# Building a nanobody interface on a TGS domain: greasy patches, scattered charges and exposed strand edges

A flat, mixed surface is a hard thing to hold. This site offers small nonpolar patches, set among a few charged residues and stretches of backbone that can pair with a binder's own. A good binder has to fill the greasy parts without burying charge badly, and still keep its backbone close enough to hydrogen bond. The target is a TGS domain-containing protein from Gammaproteobacteria, and the binder is a nanobody. Every structure and every verdict on binding here comes from computation; nothing was measured at the bench.

Target sequence: GRIMELPKGSTAVDFAYAVPTDVGNSCIACRINRRLAPLSEPLQSGSTVEIVSAPGARPNPTWLNFVVTGKARTHIRHALKLQR

Starting nanobody: QVQLVESGGGSVQAGGSLRLSCAASGYTRSIYGMGWFRQAPGKEREGVAALYIRVGMTYYADSVKGRFTVSLDNAKNTVYLQMNSLKPEDTALYYCAADSRKYAIGLDEYVFDYWGQGTQVTVSA

Here is the predicted structure of the unmutated complex.
């Protein structure tokens, strides 16, 4: 089997939904190389990435404007749909 | 709680090879990444290689790219570091480390929660 890799242009939100999905829904911020960074910032090769999460947080609809993976888009849409 | 045990260290002449092993035991279902760090006398500990299988990412320090390979035997919860073309500069105490936090990845030591005791690698000119 192949190792699944994040595509070029992936953001912290794409990573948060890659393993596991519940981390993505609770994401509120990220650190890139120990510094707070916009969630929309594309990840660079070799960067250290940490997701900041909070219980009860929900996805931001604007995340659909910058995520690049199908997994992130699908899970964000699903989570937003459940919030009617 | 996770325990990490390194093995495979030793002495070798420049140009030689060694293979380090690190076996994880305890609550290993919580492990999301494993890696190797090293500390030479008088220097800060530095990241060497790490593997995050679920996201398909591997990390290597620039100084070891092309010479070292990290791999994982998931069935045995064992990470390996194959070290080829060794140089005297590779002499260090090598530590195994494990990341149990599902939302951090990288080669920075703050990512890793569990640490082994270290195994000495000595490369003579």
């Amino acid at each position: 089997g192949r190792i699944m890799e994040l595509p070029k242009g992936s953001t912290a939100v794409d990573f948060a939904y890659a393993v596991p999905t519940d981390v993505g829904n609770s994401c509120i911020a990220c650190r890139i190389n120990r510094r707070l960074a916009p969630l929309s910032e594309p990840l660079q090769s070799g960067s250290t990435v940490e997701i900041v999460s909070a219980p009860g947080a929900r996805p931001n609809p604007t995340w659909l404007n910058f995520v690049v993976t199908g997994k992130a888009r699908t899970h964000i849409r699903h989570a937003l749909k459940l919030q009617r | 709680q996770v325990q990490l045990v390194e093995s495979g260290g030793g002495s070798v002449q420049a140009g030689g090879s060694l293979r380090l092993s690190c076996a994880a035991s305890g609550y290993t279902r919580s492990i999301y990444g494993m890696g190797w760090f090293r500390q030479a006398p008088g220097k800060e500990r530095e990241g060497v290689a790490a593997l995050y299988i679920r996201v398909g990412m591997t990390y290597y320090a620039d100084s070891v790219k092309g010479r070292f390979t990290v791999s994982l035997d998931n069935a045995k919860n064992t990470v390996y570091l194959q070290m080829n073309s060794l140089k005297p500069e590779d002499t260090a105490l090598y530590y195994c480390a494990a990341d149990s936090r599902k939302y951090a990845i990288g080669l920075d030591e703050y990512v890793f929660d569990y640490w082994g005791q270290g195994t000495q690698v000595t490369v003579s000119a």

Residues are numbered sequentially along each chain, not by an antibody scheme. In the starting model, CDR1 gives Y32 and CDR2 gives V55, both resting against the target's V19. Also in CDR2, M57 meets the target's L6, while Y59 sits against G46 and hydrogen bonds to the backbone of S47. CDR3 does much of the rest, with backbone hydrogen bonds from Y103 and I105 to the target's I51 and V49.

## Around the target's V19 and R34

The first design combines V55→I in CDR2 with D108→N in CDR3. V55 rests on the target's V19; D108 forms a salt bridge with the target's R34 and touches T48. Grafting V55→I + D108→N onto the baseline is predicted to loosen its grip on the target severely, so the starting nanobody remains the baseline. The model settles on no reliable arrangement, so there are no new contacts to read. Asparagine has no charge to pair with R34, which may contribute, but the share of each replacement is unknown.

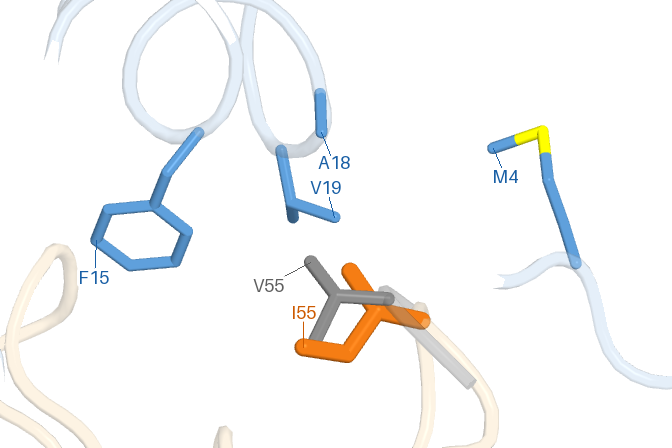
Close-up of V55→I, laid onto the earlier design's pose, with the old side chain in gray, the new one in orange and the target's M4, F15, A18 and V19 in blue. Only one of the repeated predictions is pictured each time, with dashes for its possible hydrogen bonds; the discussion ignores those that don't recur across predictions.

Next come two CDR3 replacements, G106→S + Y110→Q. G106 makes only slight contact with the target's S47 and T48, while Y110 lies against R34 and T48. Predicted binding is greatly diminished by the pair, and the baseline is kept. Again the binding pose cannot be trusted. Glutamine lacks tyrosine's aromatic ring, a plausible loss beside R34 and T48, though the serine may matter too.

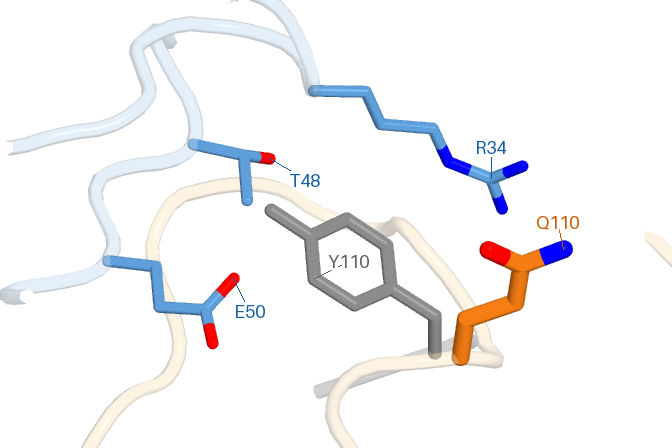
Close-up of Y110→Q, laid onto the earlier design's pose, near the target's R34, T48 and E50.

## Facing the target's V23 and I51

Y103, in CDR3, places its ring against the target's V23 and I51, and its backbone hydrogen bonds with that of I51. The replacement is Y103→D. The binder carrying it is predicted to outbind the baseline, and it becomes the new one. D103 keeps the backbone bond but gives up the ring's contacts. Elsewhere, V55 exchanges its contact with V19 for a backbone hydrogen bond with L6, and D108 trades its salt bridge with R34 for a hydrogen bond to T48. These contacts don't plainly explain the gain; at most they suggest that a large side chain isn't needed at 103.

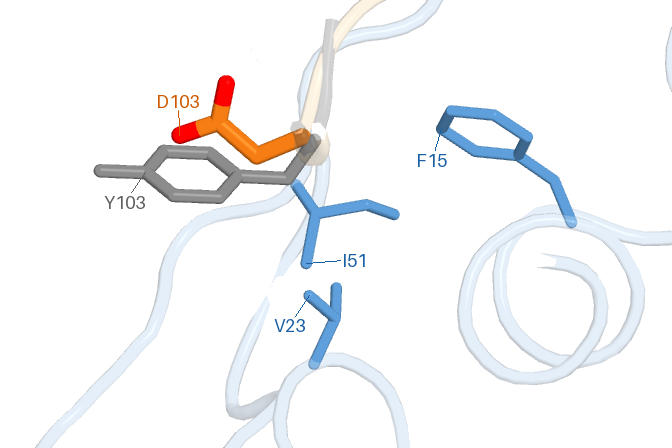
Close-up of Y103→D beside the target's F15, V23 and I51.

The next design pairs D103→S with Y110→S. In the baseline, D103 holds the backbone bond to the target's I51, and Y110 covers R34 and T48. It is a steep loss that the prediction reports for this pair: binding worsens, and D103 and Y110 stay. No dependable pose emerges. Serine is too small to replace tyrosine's broad contact, which may be part of the cost; what D103→S does alone is not shown.

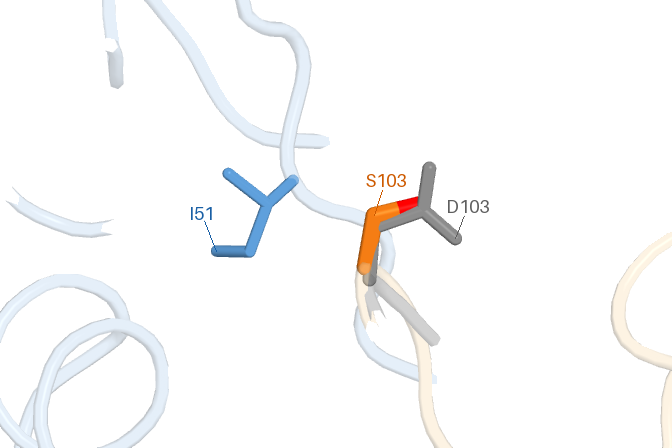
Close-up of D103→S beside the target's I51.

D103→F then tests a large nonpolar ring at the same position, where the aspartate contributes only its backbone bond to the target's I51. There is reason to expect, from the model, that this replacement makes binding much weaker, and the baseline keeps D103. Yet F103 retains the backbone bond and gains contact with V19, V23 and I51, while D108 regains its salt bridge with R34. What disappears is the salt bridge between the binder's R101 and the target's E50. That lost charge pairing may outweigh the added greasy contact.

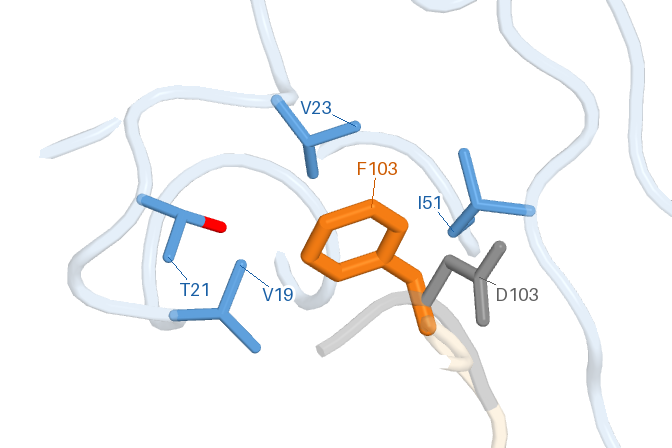
Close-up of D103→F beside the target's V19, T21, V23 and I51.

## Toward the target's E50 and T48

Two loops change together in I53→Y + R101→F. I53, in CDR2, touches the target's I3; R101, in CDR3, forms a salt bridge with E50. Grafting the pair onto the baseline is predicted to loosen its grip drastically, and neither is carried forward. The model offers no arrangement worth interpreting. Phenylalanine cannot pair with E50's negative charge, a likely cost, but the effect of the tyrosine is not separated from it.

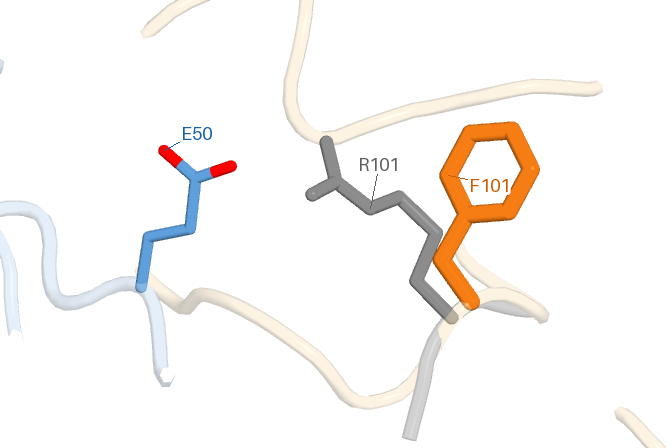
Close-up of R101→F, laid onto the earlier design's pose, near the target's E50.

L107→D + D108→S alters neighboring CDR3 residues. L107 only grazes the target's T48, while D108 hydrogen bonds to it. Modelled binding is badly diminished by the pair, and the baseline stands. With no credible pose, the fate of the T48 bond is unknown. The pair moves a negative charge from one position to the next, which could upset this stretch, but the model can't show how.

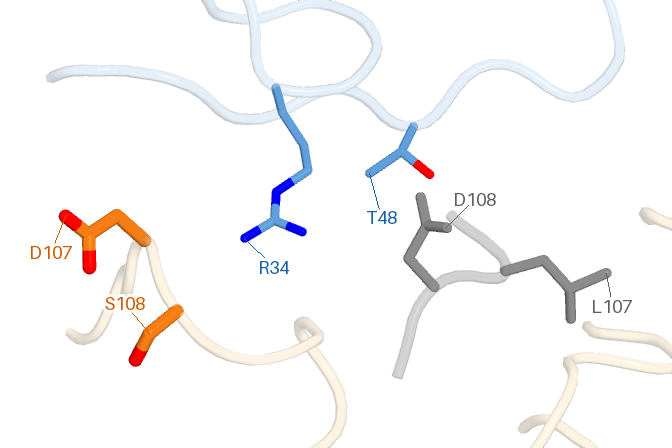
Close-up of L107→D + D108→S, laid onto the earlier design's pose, near the target's R34 and T48.

## CDR2 over the target's L6, F15 and A18

V55→L + D103→F joins a longer CDR2 side chain to the phenylalanine already tried alone. V55 touches the target's L6 and shares a backbone hydrogen bond with it; D103 holds its backbone bond to I51. The binder with both replacements is predicted to underperform the baseline, which is retained. The whole pose shifts: L55 now meets A18, F103 meets V23 and keeps the bond to I51, and M57 reaches M4. Y59, however, loses its contacts with G46 and S47, including its hydrogen bond. That lost anchor is a likely cost, though the two replacements can't be judged separately.

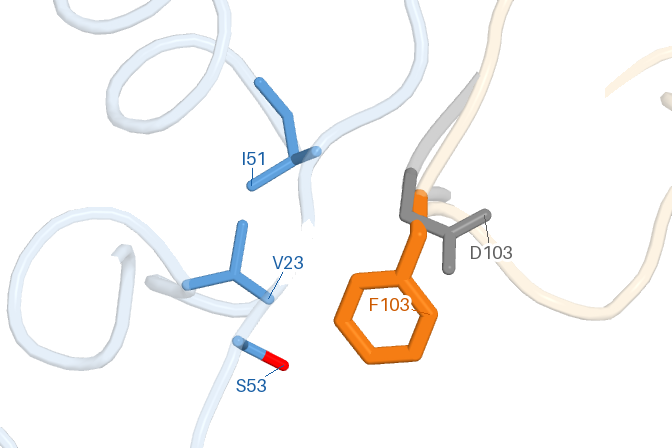
Close-up of D103→F, in the design that also carries V55→L, beside the target's V23, I51 and S53.

V55→L returns with a different partner, A104→V in CDR3. V55 has the same L6 contacts as before, and A104 rests against the target's E50. It is better binding that the model predicts for this pair, and both replacements enter the baseline. L55 keeps its backbone bond and contact with L6 while extending to F15 and A18; V104 stays against E50. The longer nonpolar side chain suits this greasy patch, a reasonable source of the gain, but A104→V may also contribute.

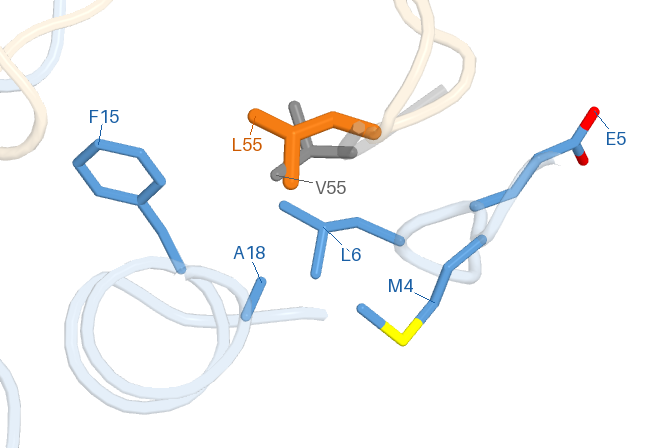
Close-up of V55→L beside the target's M4, E5, L6, F15 and A18.

L55→Y + Y110→Q changes both CDR2 and CDR3. L55 has the contacts just described, and Y110 lies on the target's R34 and T48. There is reason to expect much weaker binding from this pair, according to the prediction, so L55 and Y110 remain. Y55 touches F15, A18 and V19 but loses both the contact and the backbone bond with L6. Q110 hydrogen bonds to R34 without covering T48. New contacts also appear from Y32 to P20 and from I105 to V49, evidently not enough to compensate for what is lost.

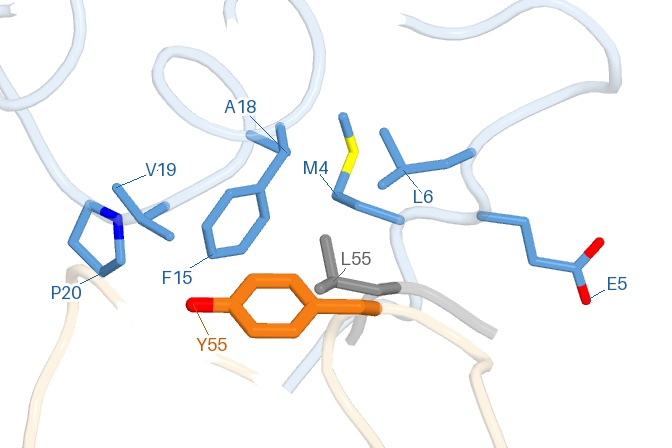
Close-up of L55→Y beside the target's M4, E5, L6, F15, A18, V19 and P20.

## Beside the target's M4 and G46

R54, in CDR2, makes a backbone hydrogen bond with the target's M4, while K102, in CDR3, has slight contact with F15 and V19. The next design is R54→M + K102→F. Grafting it onto the baseline is predicted to cost a great deal of grip, and R54 and K102 are kept. No pose can be relied on. Both replacements remove a positive charge and add nonpolar surface, but the contacts cannot say which one does the harm.

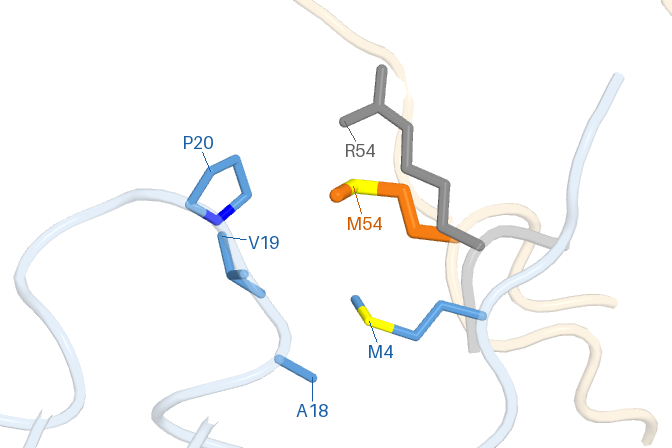
Close-up of R54→M, laid onto the earlier design's pose, near the target's M4, A18, V19 and P20.

R54→Q examines the same CDR2 position alone, with its backbone bond to the target's M4 at stake. Predicted binding is diminished by it, and arginine stays in the baseline. Q54 only brushes I3 and M4, and the backbone bond is gone. Y32 gains contact with P20 and M57 with L6, but losing the bond to M4 probably matters more.

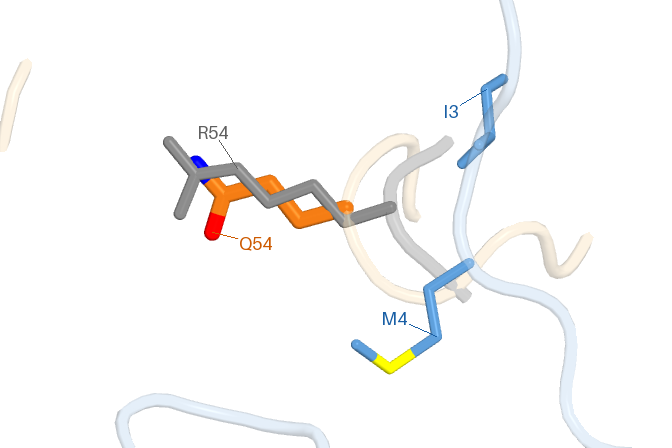
Close-up of R54→Q beside the target's I3 and M4.

L107→I is a subtle CDR3 replacement, between side chains of equal size but different branching. L107 makes only a light contact with the target's T48. The binder with L107→I is predicted to underperform the baseline, so leucine is kept. I107 touches T48 just as lightly, and Y32 gains P20, but R54 loses its backbone bond to M4. That lost bond may account for the drop, although the contacts don't show why a change at 107 should affect it.

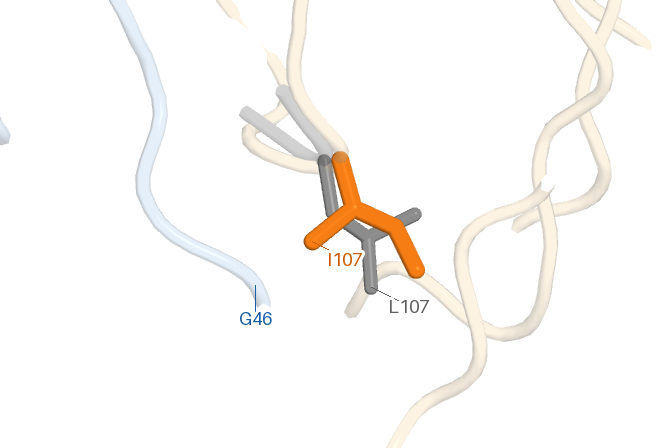
Close-up of L107→I beside the target's G46.

## From the target's L6 to V19 and V23

L55→K + D108→P places a charge in CDR2 and a proline in CDR3. L55 covers the target's L6, F15 and A18 and bonds to the backbone of L6; D108 hydrogen bonds to T48. It is a very large loss of binding that the model predicts here, and the baseline is unchanged. There is no firm pose to examine. Lysine's charge suits a greasy patch poorly, and proline's side chain cannot hydrogen bond to T48; either or both could be to blame.

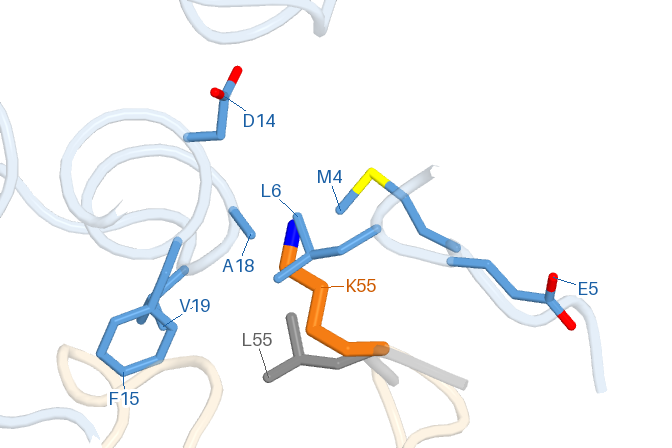
Close-up of L55→K, laid onto the earlier design's pose, near the target's M4, E5, L6, D14, F15, A18 and V19.

R54→N + K102→P revisits two positions together. R54 provides the backbone bond to the target's M4, and K102 touches F15 and V19 only lightly. There is reason to expect stronger binding from this pair, the model indicates, and both replacements join the baseline. N54 keeps the bond to M4, while P102 rests against V19, T21 and V23. Y32 now meets P20, M57 meets L6, and L55 gains a backbone bond with E5. Compact, nonpolar proline fits its mostly nonpolar surroundings, a likely help, though the asparagine's share is not isolated.

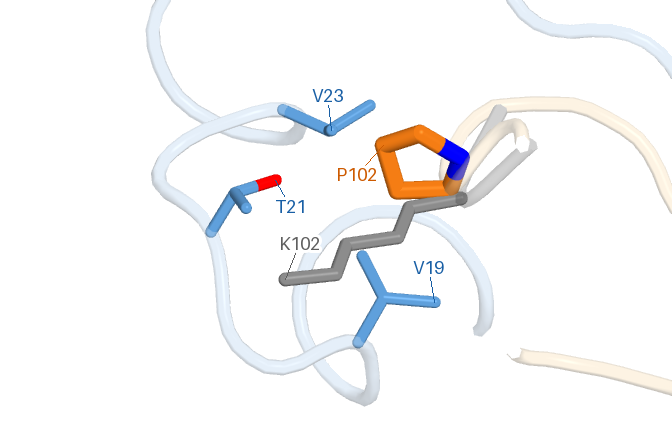
Close-up of K102→P beside the target's V19, T21 and V23.

D103→Y restores the starting nanobody's tyrosine in this changed setting. D103 holds its backbone bond to the target's I51. Grafting D103→Y onto the baseline is predicted to loosen its grip, and aspartate remains. The bond to I51 survives, but L55 loses its bond with E5, P102 its contact with V23, and I105 its contact with V49. A bulky ring at 103 seems to come at the expense of neighboring contacts.

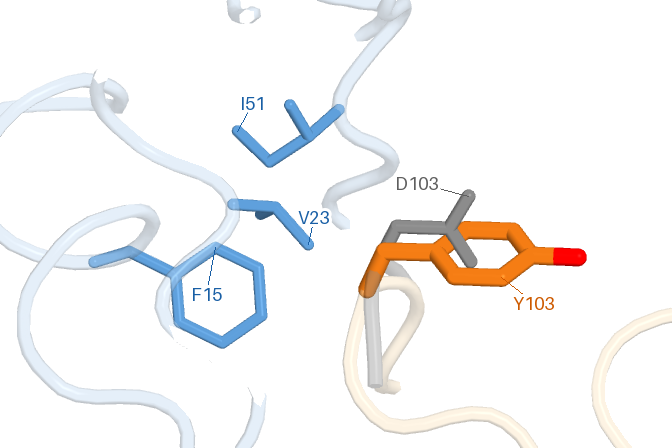
Close-up of D103→Y beside the target's F15, V23 and I51.

## Along the target's V49 and E50

I105, in CDR3, sits against the target's F15 and V49 and hydrogen bonds with V49 through its backbone. Here I105→F is examined. Modelled binding is strongly diminished by it, and isoleucine stays. F105 keeps F15 and the backbone bond but not the side-chain contact with V49. L55 loses its bond with E5, and M57 moves from L6 to F15. The larger ring probably fits this spot less well than isoleucine does.

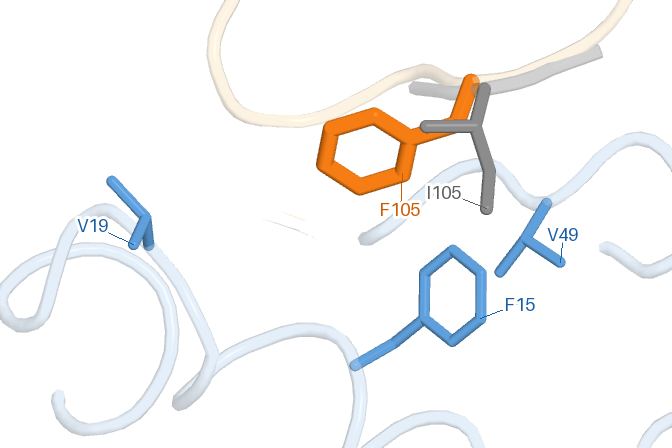
Close-up of I105→F beside the target's F15, V19 and V49.

V104→E + I105→Y changes two adjacent CDR3 residues. V104 rests against the target's E50, and I105 has the F15 and V49 contacts just described. The binder with both is predicted to fall far short of the baseline, which keeps V104 and I105. The model finds no convincing pose. Glutamate would bring a second negative charge near E50, where repulsion is likely, while the tyrosine adds bulk and polarity at a nonpolar position. Their separate costs are unknown.

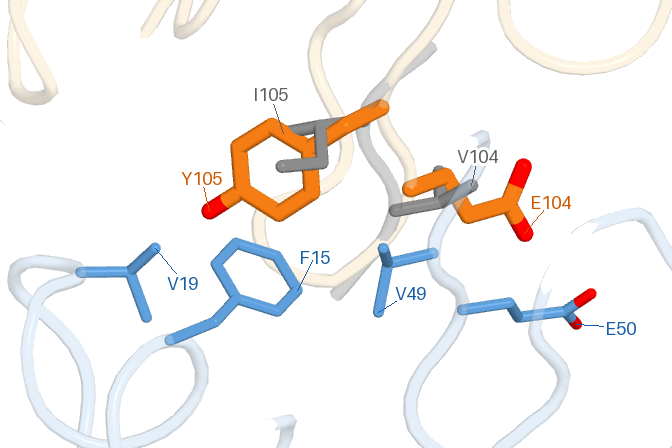
Close-up of V104→E + I105→Y, laid onto the earlier design's pose, near the target's F15, V19, V49 and E50.

## The assembled interface

The best design overall carries R54→N, V55→L, K102→P, Y103→D and A104→V relative to the starting nanobody, and is predicted to bind far better than it.

Final nanobody: QVQLVESGGGSVQAGGSLRLSCAASGYTRSIYGMGWFRQAPGKEREGVAALYINLGMTYYADSVKGRFTVSLDNAKNTVYLQMNSLKPEDTALYYCAADSRPDVIGLDEYVFDYWGQGTQVTVSA

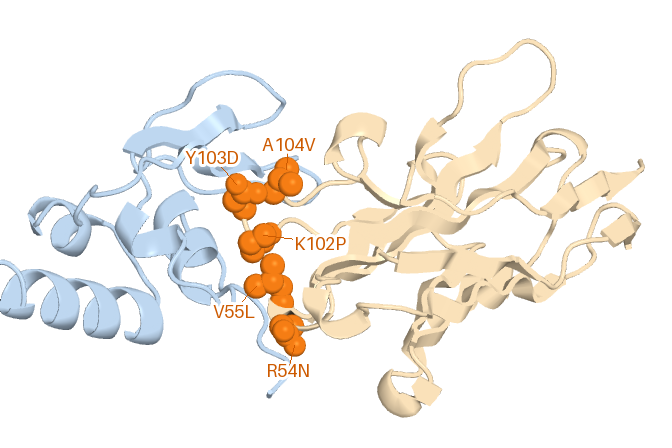
The whole final complex, with the target in pale blue, the binder in pale orange and the side chains that differ from the start as orange spheres.

## What this target wants from a binder

The predictions favor nonpolar side chains of the right size over the target's greasy patches. At 55, leucine covers F15 and A18; tyrosine and lysine fare badly there, though only alongside other replacements. At 105, isoleucine fits against F15 and V49, and phenylalanine alone is enough to spoil the prediction. At 102, proline suits V19, T21 and V23, with the caution that it arrives together with R54→N.

Position 103 favors aspartate. Tyrosine and phenylalanine keep the backbone bond to I51 yet are predicted to bind less well, so more contact is not always better. Serine is tried only with a second replacement, so its own effect stays open.

Backbone bonds deserve protection. At 54, asparagine and arginine both keep the bond to M4, while glutamine loses it and scores worse in the model. Even L107→I, a mild change at a lightly touching residue, is predicted to hurt.

For the polar edge, the predictions favor keeping Y110 over R34 and T48, D108 near T48, and R101 as a possible partner for E50. Every replacement at these three positions fails in the model, but always in company, so the evidence is suggestive rather than clean. Y59, with its hydrogen bond to the backbone of S47, is never replaced, but the one design that loses its contacts is predicted to be weaker. The things to avoid are oversized rings at 103 and 105, a charge at 55, and, more tentatively, a negative charge at 104 facing E50.